# Design review of a minibinder against a response regulatory domain

The starting design was a 69-residue, three-helix minibinder that laid its first helix across helices and strands of the target, a response regulatory domain-containing protein.

Target sequence: MEFVHPLEPILIIDDTKSSRDYLNQILTDLGYEDILECEDFDCAKPLLSEKSPKVIFLDVEIPDSEGSDILTYINNRYPHIHVVICFGHNSFENVENTWELGAKGVIAKPFNVQKVDTVMKRLELIE

Starting design: MKKEEKKALEKAKFFVEAVFQYADGNKKIYKEALEMVKKKVEEIVEKLSPKDREIFKEKVEELREEFLQ

In silico complex, binder last:
């Protein structure tokens, strides 16, 4: 029996294996099963059309130009995908920019089950 | 709900969630972060219908309860 959650597939874009593994484990513990991983956007770009992910966890720094370009690209071409920006070093001044570029959520590092669960539940209400 | 009111409600929820994410269980940081964004959140909430303001208040209380656990 294949379990299909309305927010699956989930795509994790993070260049650090331990971070990807940890977030994958948290999502798995929450009951998500269809989880894709990429280390960079070159890996992720073909998956956007081929796998049609519903949620992307994007580990980039905003307003870093590369991170902003990736978010803008996804939002312009795939506005139905819920992009969650993972931020490590604080800045509430960046929260408005993240919203303006089309992100549907933010999550502060370090990850934990409560933070991920909270974000995913809000995305379910949008869905 | 009007399209602009729906967008405003989602923006308000987005900012409040960012406050809770940033605070990460630290009450002092939560209070400081909330004060930093308070006027922006109030501006957004003021544009919401009374019904949507209640929905927003319920969401904030849910997050607060999760935060305090």
């Amino acid at each position: 029996m294949e379990f299909v959650h309305p927010l699956e597939p989930i795509l994790i874009i993070d260049d650090t294996k331990s971070s990807r593994d940890y977030l994958n484990q948290i999502l798995t513990d929450l009951g998500y099963e269809d989880i894709l991983e990429c280390e960079d956007f070159d890996c992720a770009k073909p998956l956007l059309s081929e796998k049609s992910p519903k949620v992307i966890f994007l580990d980039v720094e905003i307003p870093d130009s590369e991170g902003s370009d990736i978010l803008t690209y996804i939002n312009n071409r795939y506005p139905h995908i819920h992009v969650v920006i993972c931020f490590g070093h604080n800045s509430f001044e960046n929260v408005e920019n993240t919203w303006e570029l089309g992100a549907k959520g933010v999550i502060a590092k370090p990850f934990n089950v409560q933070k991920v669960d909270t974000v995913m539940k809000r995305l379910e209400l949008i869905e | 709900m009007k399209k602009e009111e729906k967008k405003a409600l989602e923006k308000a929820k987005f900012f409040v969630e960012a406050v809770f994410q940033y605070a990460d269980g630290n009450k002092k940081i939560y209070k400081e972060a909330l004060e930093m964004v308070k006027k922006k959140v109030e501006e957004i909430v003021e544009k919401l219908s009374p019904k949507d303001r209640e929905i927003f208040k319920e969401k904030v209380e849910e997050l607060r309860e999760e935060f305090l656990q």

On binder helix 1, Phe14 sat among the target's Val95, Trp99 and Lys104 to Val106. Helix 2 gathered around target Phe92, and helix 3 reached target Gln114 and Thr118. All structures and binding outcomes here were computed, and none was measured. Each mutant was made from the working design, the best up to that point.

## F15N, Q21Y and D24Y

Binder Phe15 had rested on target Val95 and Glu96. Binder Gln21 had touched target Ile107 and hydrogen-bonded to the backbone of Ala108 and Lys115, the lysine also pairing with binder Asp24. Carrying these mutations, the binder was predicted to be greatly impaired relative to the starting design. No reliable pose emerged, so the loss could not be traced to any one mutation.

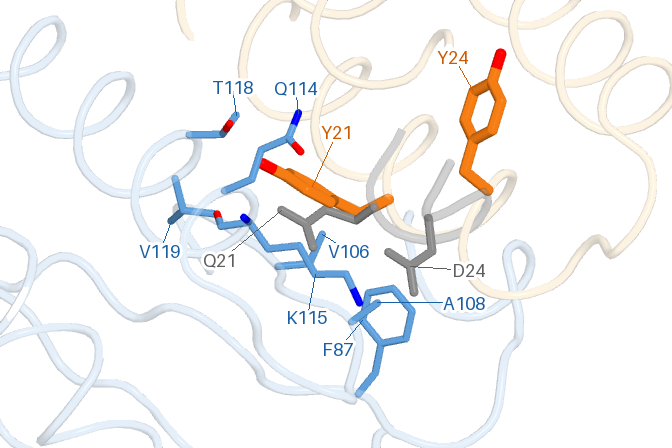
Q21Y and D24Y are overlaid on the earlier pose near target Ala108 and Lys115, with old side chains gray, new ones orange and target residues blue. These views use one predicted model apiece and draw its polar contacts as dashes; the text follows the consensus of the predictions, so the two can differ.

## F14R, V37L and F67W

Binder Phe14 had filled the site beside target Trp99, binder Val37 had met target Phe92, and binder Phe67 had grazed target Gln114. The mutations yielded a binder expected to grip less firmly than the working design. Its placement was uncertain, though a charged arginine plausibly suited the largely nonpolar site poorly.

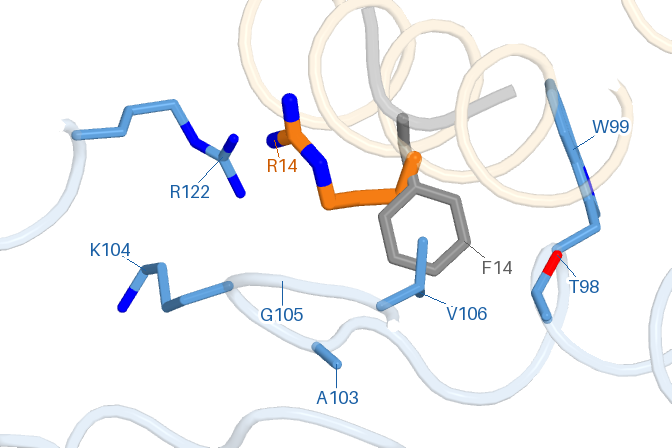
F14R is shown with target Trp99, Lys104 and Val106.

## F14Q and A33L

Binder Phe14 had lain against the target strand at Gly105 and Val106, and binder Ala33, in helix 2, against target Phe92. With both mutations, the modelled complex appeared far less stable than that of the working design. The new contacts could not be established. Polar glutamine may have been a poor substitute for a broad ring, but A33L could also have contributed.

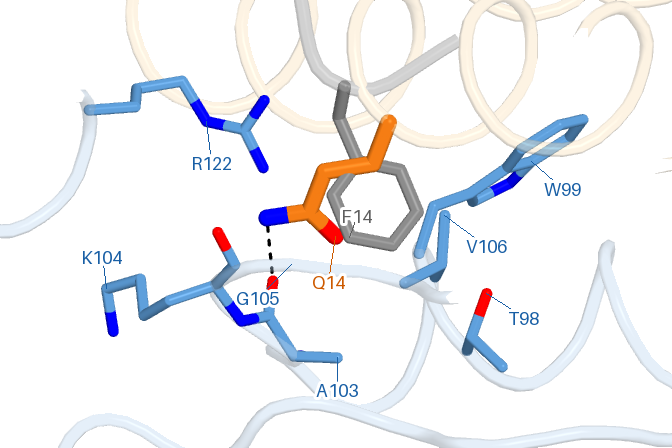
F14Q is shown beside target Trp99, Gly105 and Val106.

## A18F and V19L

On binder helix 1, Ala18 and Val19 had touched target Val95 and Phe92, respectively. Carrying the pair, the binder was computed to bind less well than the working design. It had no dependable pose. Both side chains grew, so crowding between the helix and the target was one possible cause.

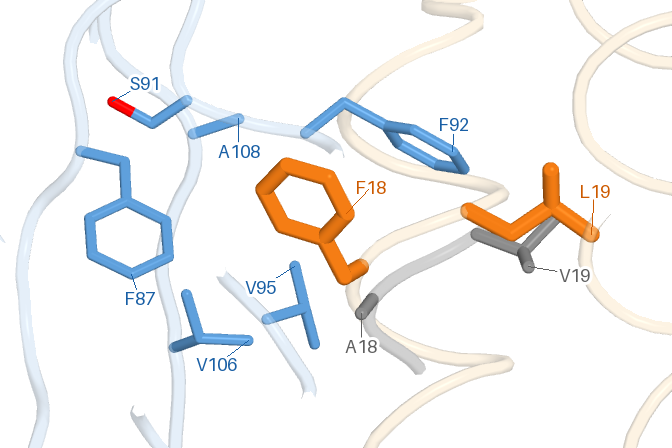
A18F and V19L appear with target Phe87, Phe92 and Val95.

## E17Q, Y22F and D24Y

Binder Glu17 and Asp24 had formed salt bridges with target Arg122 and Lys115, while binder Tyr22 had leaned on target Phe92. The mutations gave a predicted grip weaker than the working design's. The binding geometry was unresolved, but removing acids that faced basic residues offered a likely explanation. The loss of the tyrosine hydroxyl was not tested separately.

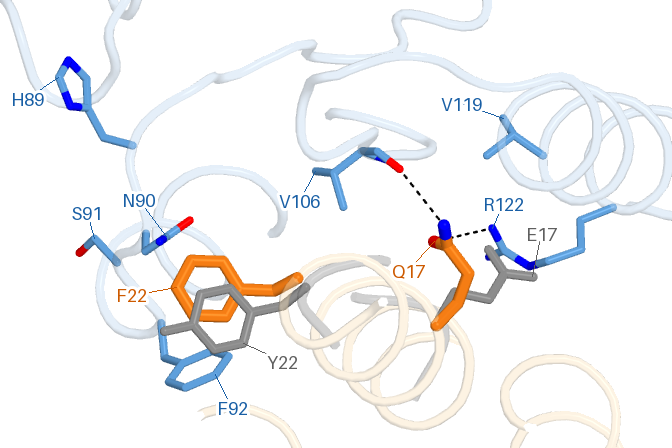
Y22F and E17Q appear with target Phe92 and Arg122.

## Q21R, M36I and V37A

Binder Gln21 had bonded to the target backbone at Ala108 and Lys115, and binder Met36 and Val37 had flanked target Phe92. The mutant complex appeared much less stable in prediction than the working design's. No trustworthy arrangement was found. Arginine may have been too long for its site, or the helix 2 mutations may have uncovered the target's ring.

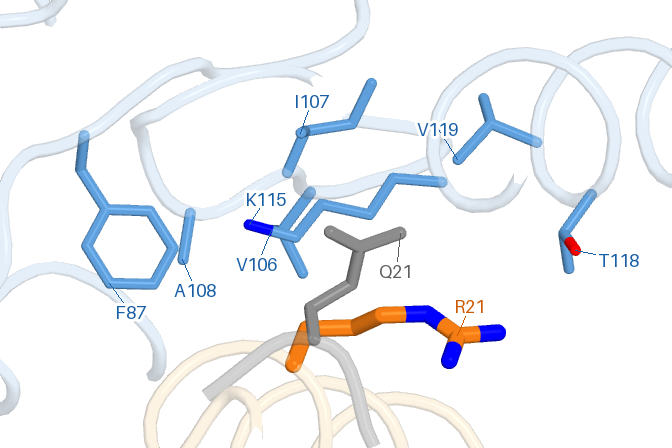
Q21R is drawn among target Ile107, Ala108 and Lys115.

## E10W, F14I and A33I

Binder Glu10, Phe14 and Ala33 had contacted target Ile126, the Trp99 site and Phe92, respectively. With these mutations, predicted binding fell far below that of the working design. The mutant could not be placed with confidence. Isoleucine kept position 14 nonpolar, so shape may have mattered there too, although the other mutations clouded that inference.

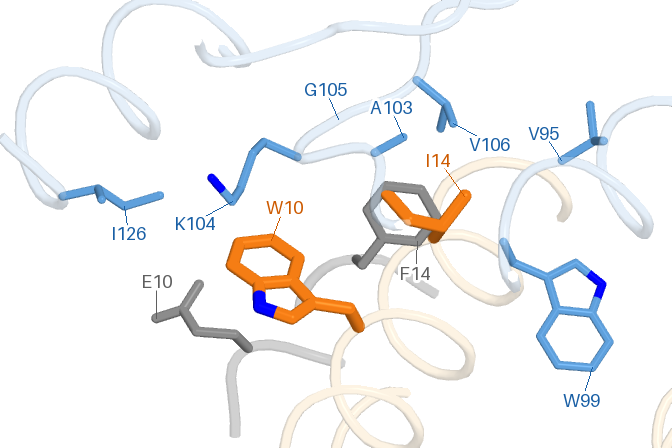
F14I and E10W are drawn with target Trp99, Val106 and Ile126.

## Q21S and E66T

Binder Gln21 had lain against target Ile107 and Lys115, and binder Glu66, in helix 3, had hydrogen-bonded to target Gln114 and Thr118. The mutations yielded a binder predicted to grip far more firmly than the working design, and both were carried forward.

Binder Ser21 kept hydrogen bonds to the target's Ala108 backbone and, through its own backbone, to Lys115. Binder Thr66 rested on target Gln114, and binder Asp24 gained a hydrogen bond to target Asn112. Shorter polar side chains may have let the binder settle more closely, but neither mutation could be credited alone.

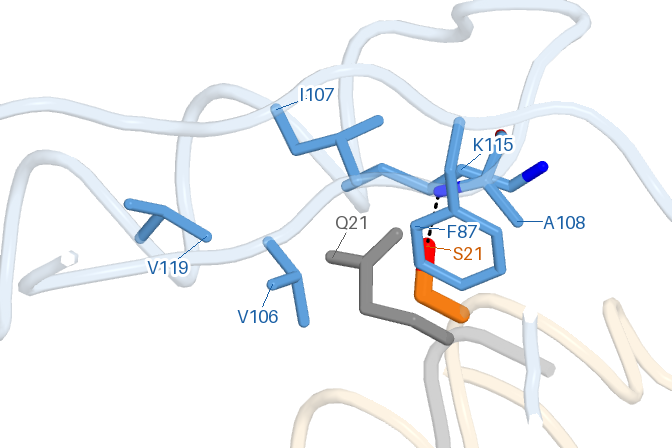
Q21S is shown near target Ile107, Ala108 and Lys115.

## A33L and K59R

Binder Ala33 had touched target Phe92, while binder Lys59, in helix 3, had only brushed target Thr118 and Arg122. The computed complex appeared less stable than that of the new working design. Binder Leu33 still met target Phe92, and binder Arg59 and Leu63 engaged target Thr118 through a hydrogen bond and packing, respectively. However, binder Met36 left target Glu93, suggesting that the larger residue at 33 disturbed helix 2.

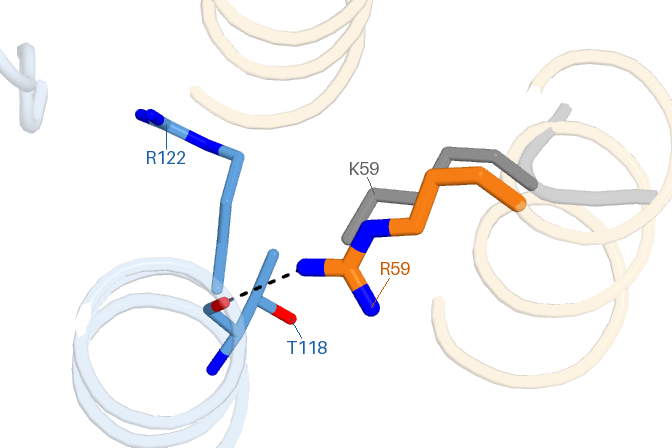
K59R is shown beside target Thr118 and Arg122.

## E10K, E17L and Y22I

Binder Glu10 and Glu17 had both paired with target Arg122, and binder Tyr22 had spanned target Phe87, His89, Phe92 and Ala108. Carrying these mutations, the binder was predicted to be severely impaired against the working design. The salt bridges vanished, leaving binder Lys10 a backbone hydrogen bond to target Arg122 and binder Leu17 a contact with target Thr118. Binder Ile22 reached only target Phe92. Lost charge pairing and lost aromatic coverage could both have contributed.

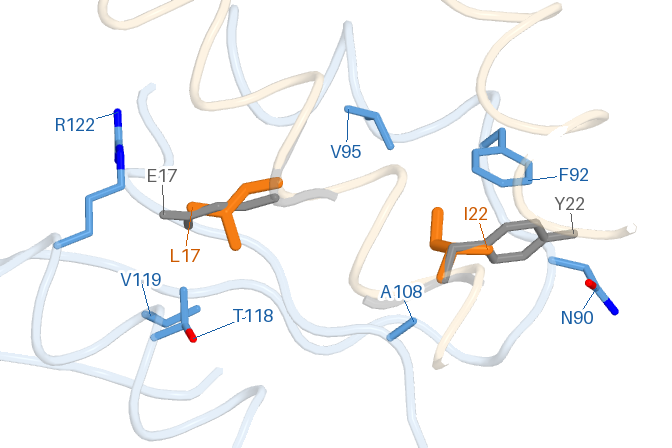
Y22I and E17L appear with target Phe92, Thr118 and Arg122.

## V19L and F67L

Binder Val19 had met target Phe92, and binder Phe67, in helix 3, had covered target Gln114, Lys115 and Thr118. The pair yielded a modelled grip much weaker than the working design's. Binder Leu19 retained its partner, but binder Leu67 kept only target Gln114. Reduced coverage of the target helix was a plausible cause, although V19L had also appeared in an earlier weakened mutant.

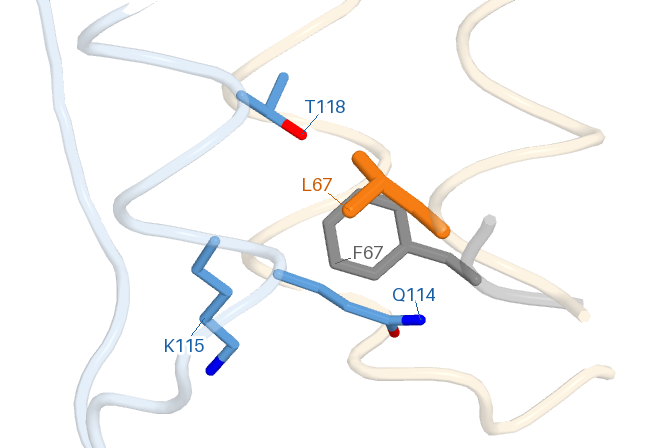
F67L is drawn against target Gln114, Lys115 and Thr118.

## K11H, K13Q and F15L

Binder Lys11 had lain on target Trp99 and paired with Glu100. Binder Lys13 had touched target Arg122, and binder Phe15 had touched target Val95 and Glu96. With these helix 1 mutations, the predicted complex appeared more stable than the working design's, and all three were kept.

Binder His11 stayed on target Trp99 and hydrogen-bonded to both it and Glu96. Binder Gln13 retained its contact, while binder Leu15 only skimmed its neighbours. The histidine's bonds may have outweighed the losses, which included binder Glu10's salt bridge and binder Ala18's contact with target Val95, but its contribution was not isolated.

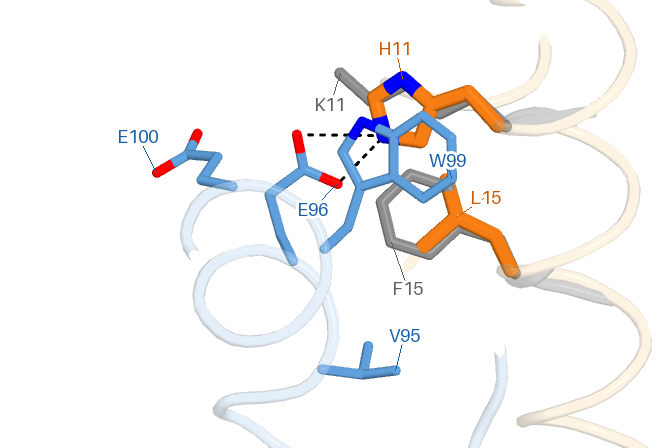
K11H and F15L appear with target Val95, Glu96, Trp99 and Glu100.

## D24T and K40Y

From a binder loop, Asp24 had bonded to target Asn112 and Lys115, while binder Lys40 had rested on target Glu96. Carrying the pair, the binder was expected to bind far less well than the updated working design. Binder Thr24 still touched target Lys115 but made neither the salt bridge nor the hydrogen bond. Binder Tyr40 scarcely reached the target, and binder Ala33 and Val37 lost target Phe92. Either disruption could have explained the decline.

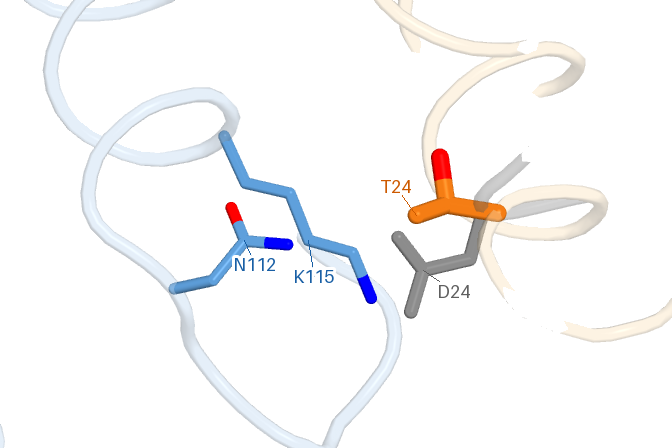
D24T is shown with target Asn112 and Lys115.

## E10I, F14P and L15I

Binder Glu10 had touched target Ile126, binder Phe14 had filled the target's Trp99 site, and binder Leu15 had grazed target Val95 and Glu96. The mutations gave a computed grip far looser than the working design's. Binder Ile10 kept its partner and binder Ile15 met target Trp99, but binder Pro14 lost the target strand and binder His11 lost its bonds. Proline, lacking a backbone NH, probably distorted helix 1 as well as vacating much of the site.

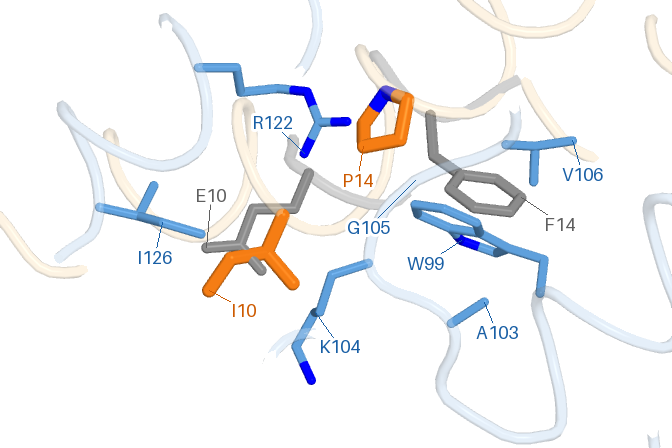
F14P and E10I are drawn with target Trp99, Arg122 and Ile126.

## F14N, S21L and K59Y

Binder Phe14 had bridged the target's helix and strand, binder Ser21 had bonded to target Ala108 and Lys115, and binder Lys59 had lain at the interface's edge. The modelled complex appeared less stable than the working design's. Binder Asn14 touched target Trp99 and bonded to the Lys104 backbone, but covered much less surface. Binder Leu21 traded hydrogen bonds for packing against target Lys115 and Thr118, and binder Tyr59 met target Arg122. These new contacts apparently did not repay the losses.

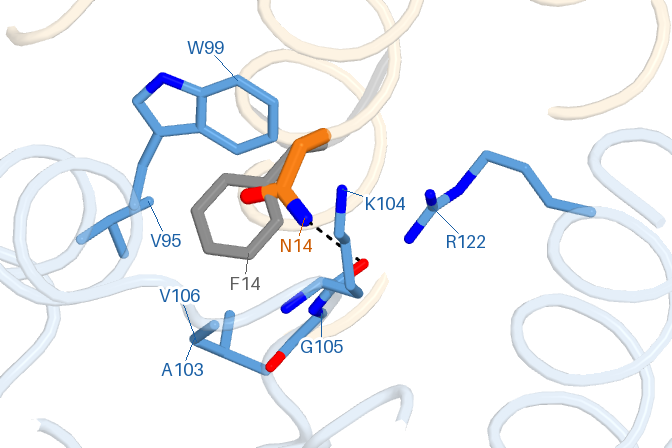
F14N is shown among target Trp99, Lys104 and Val106.

## E10L, E17D and Y22A

Binder Glu10 had met target Ile126, binder Glu17 had lain along target Thr118 and Arg122, and binder Tyr22 had covered target Phe87, Phe92 and Ala108. With these mutations, predicted binding was greatly impaired relative to the working design. Binder Leu10 kept its contact, and binder Asp17 kept the salt bridge without the packing. Binder Ala22 touched only target Phe92. Preserving charge seemed insufficient when side-chain reach was lost at both 17 and 22.

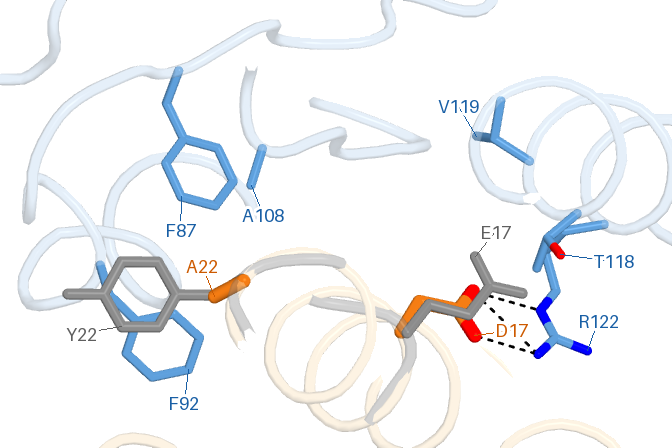
Y22A and E17D appear with target Phe87, Phe92 and Arg122.

## H11L, F14W and M36Y

Binder His11 had bonded to target Glu96 and Trp99, next to binder Phe14's site, and binder Met36 had touched target Phe92 and Glu93. The mutations yielded a binder expected to hold far less firmly than the working design. No credible pose was obtained. Leucine could not supply histidine's side-chain hydrogen bonds, and the larger aromatics may not have fitted.

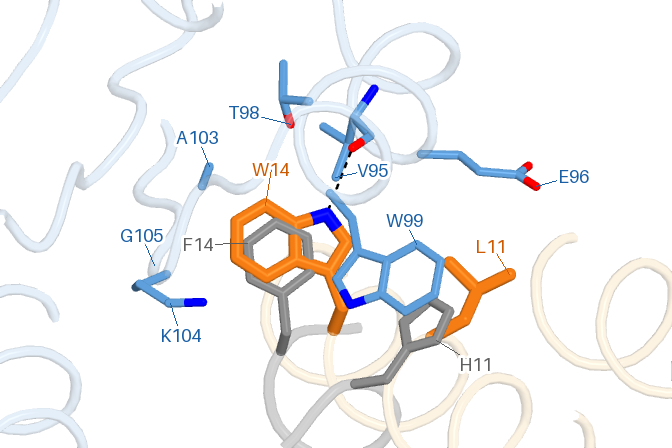
F14W and H11L are drawn with target Glu96, Trp99 and Lys104.

## L34M and K40R

On binder helix 2, Leu34 had made no lasting target contact, while Lys40 had touched target Glu96. Carrying both mutations, the predicted complex appeared about as stable as the working design's, and neither was kept. Binder Met34 likewise found no consistent partner, and binder Arg40 added a salt bridge to target Glu96. Competition from water may have limited that bridge's value.

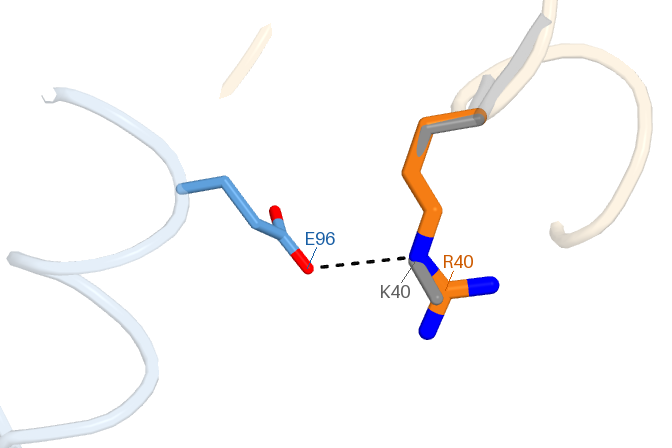
K40R is shown beside target Glu96.

## The final design and what the target wanted

The best design carried K11H, K13Q, F15L, Q21S and E66T. It was predicted to bind far better than the starting design, with a confidently modelled interface.

Final design: MKKEEKKALEHAQFLVEAVFSYADGNKKIYKEALEMVKKKVEEIVEKLSPKDREIFKEKVEELRETFLQ

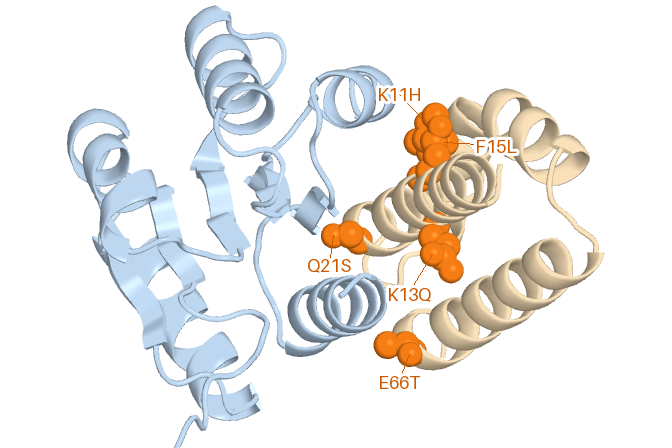
The whole final complex is shown with the target pale blue, the binder pale orange and side chains that differ from the start as orange spheres.

The predictions favored binder aromatics at three sites: Phe14 between the target's Trp99 and Val106, Tyr22 across target Phe87, Phe92 and Ala108, and Phe67 along target Gln114, Lys115 and Thr118. They also favored acids, with binder Glu17 facing target Arg122 and binder Asp24 facing target Lys115 and Asn112. A small hydrogen-bonding residue at binder position 21 did well alongside Thr66, as did His11 alongside Gln13 and Leu15. Around target Phe92, they preferred the binder's original nonpolar Val19, Ala33, Met36 and Val37.

Because mutations always came in groups, each preference remained an inference. On that evidence, the predictions weighed against replacing binder Phe14, even with another hydrophobic residue, against removing the rings at 22 and 67 or the acids at 17 and 24, and against adding bulk at 19, 21 or 33.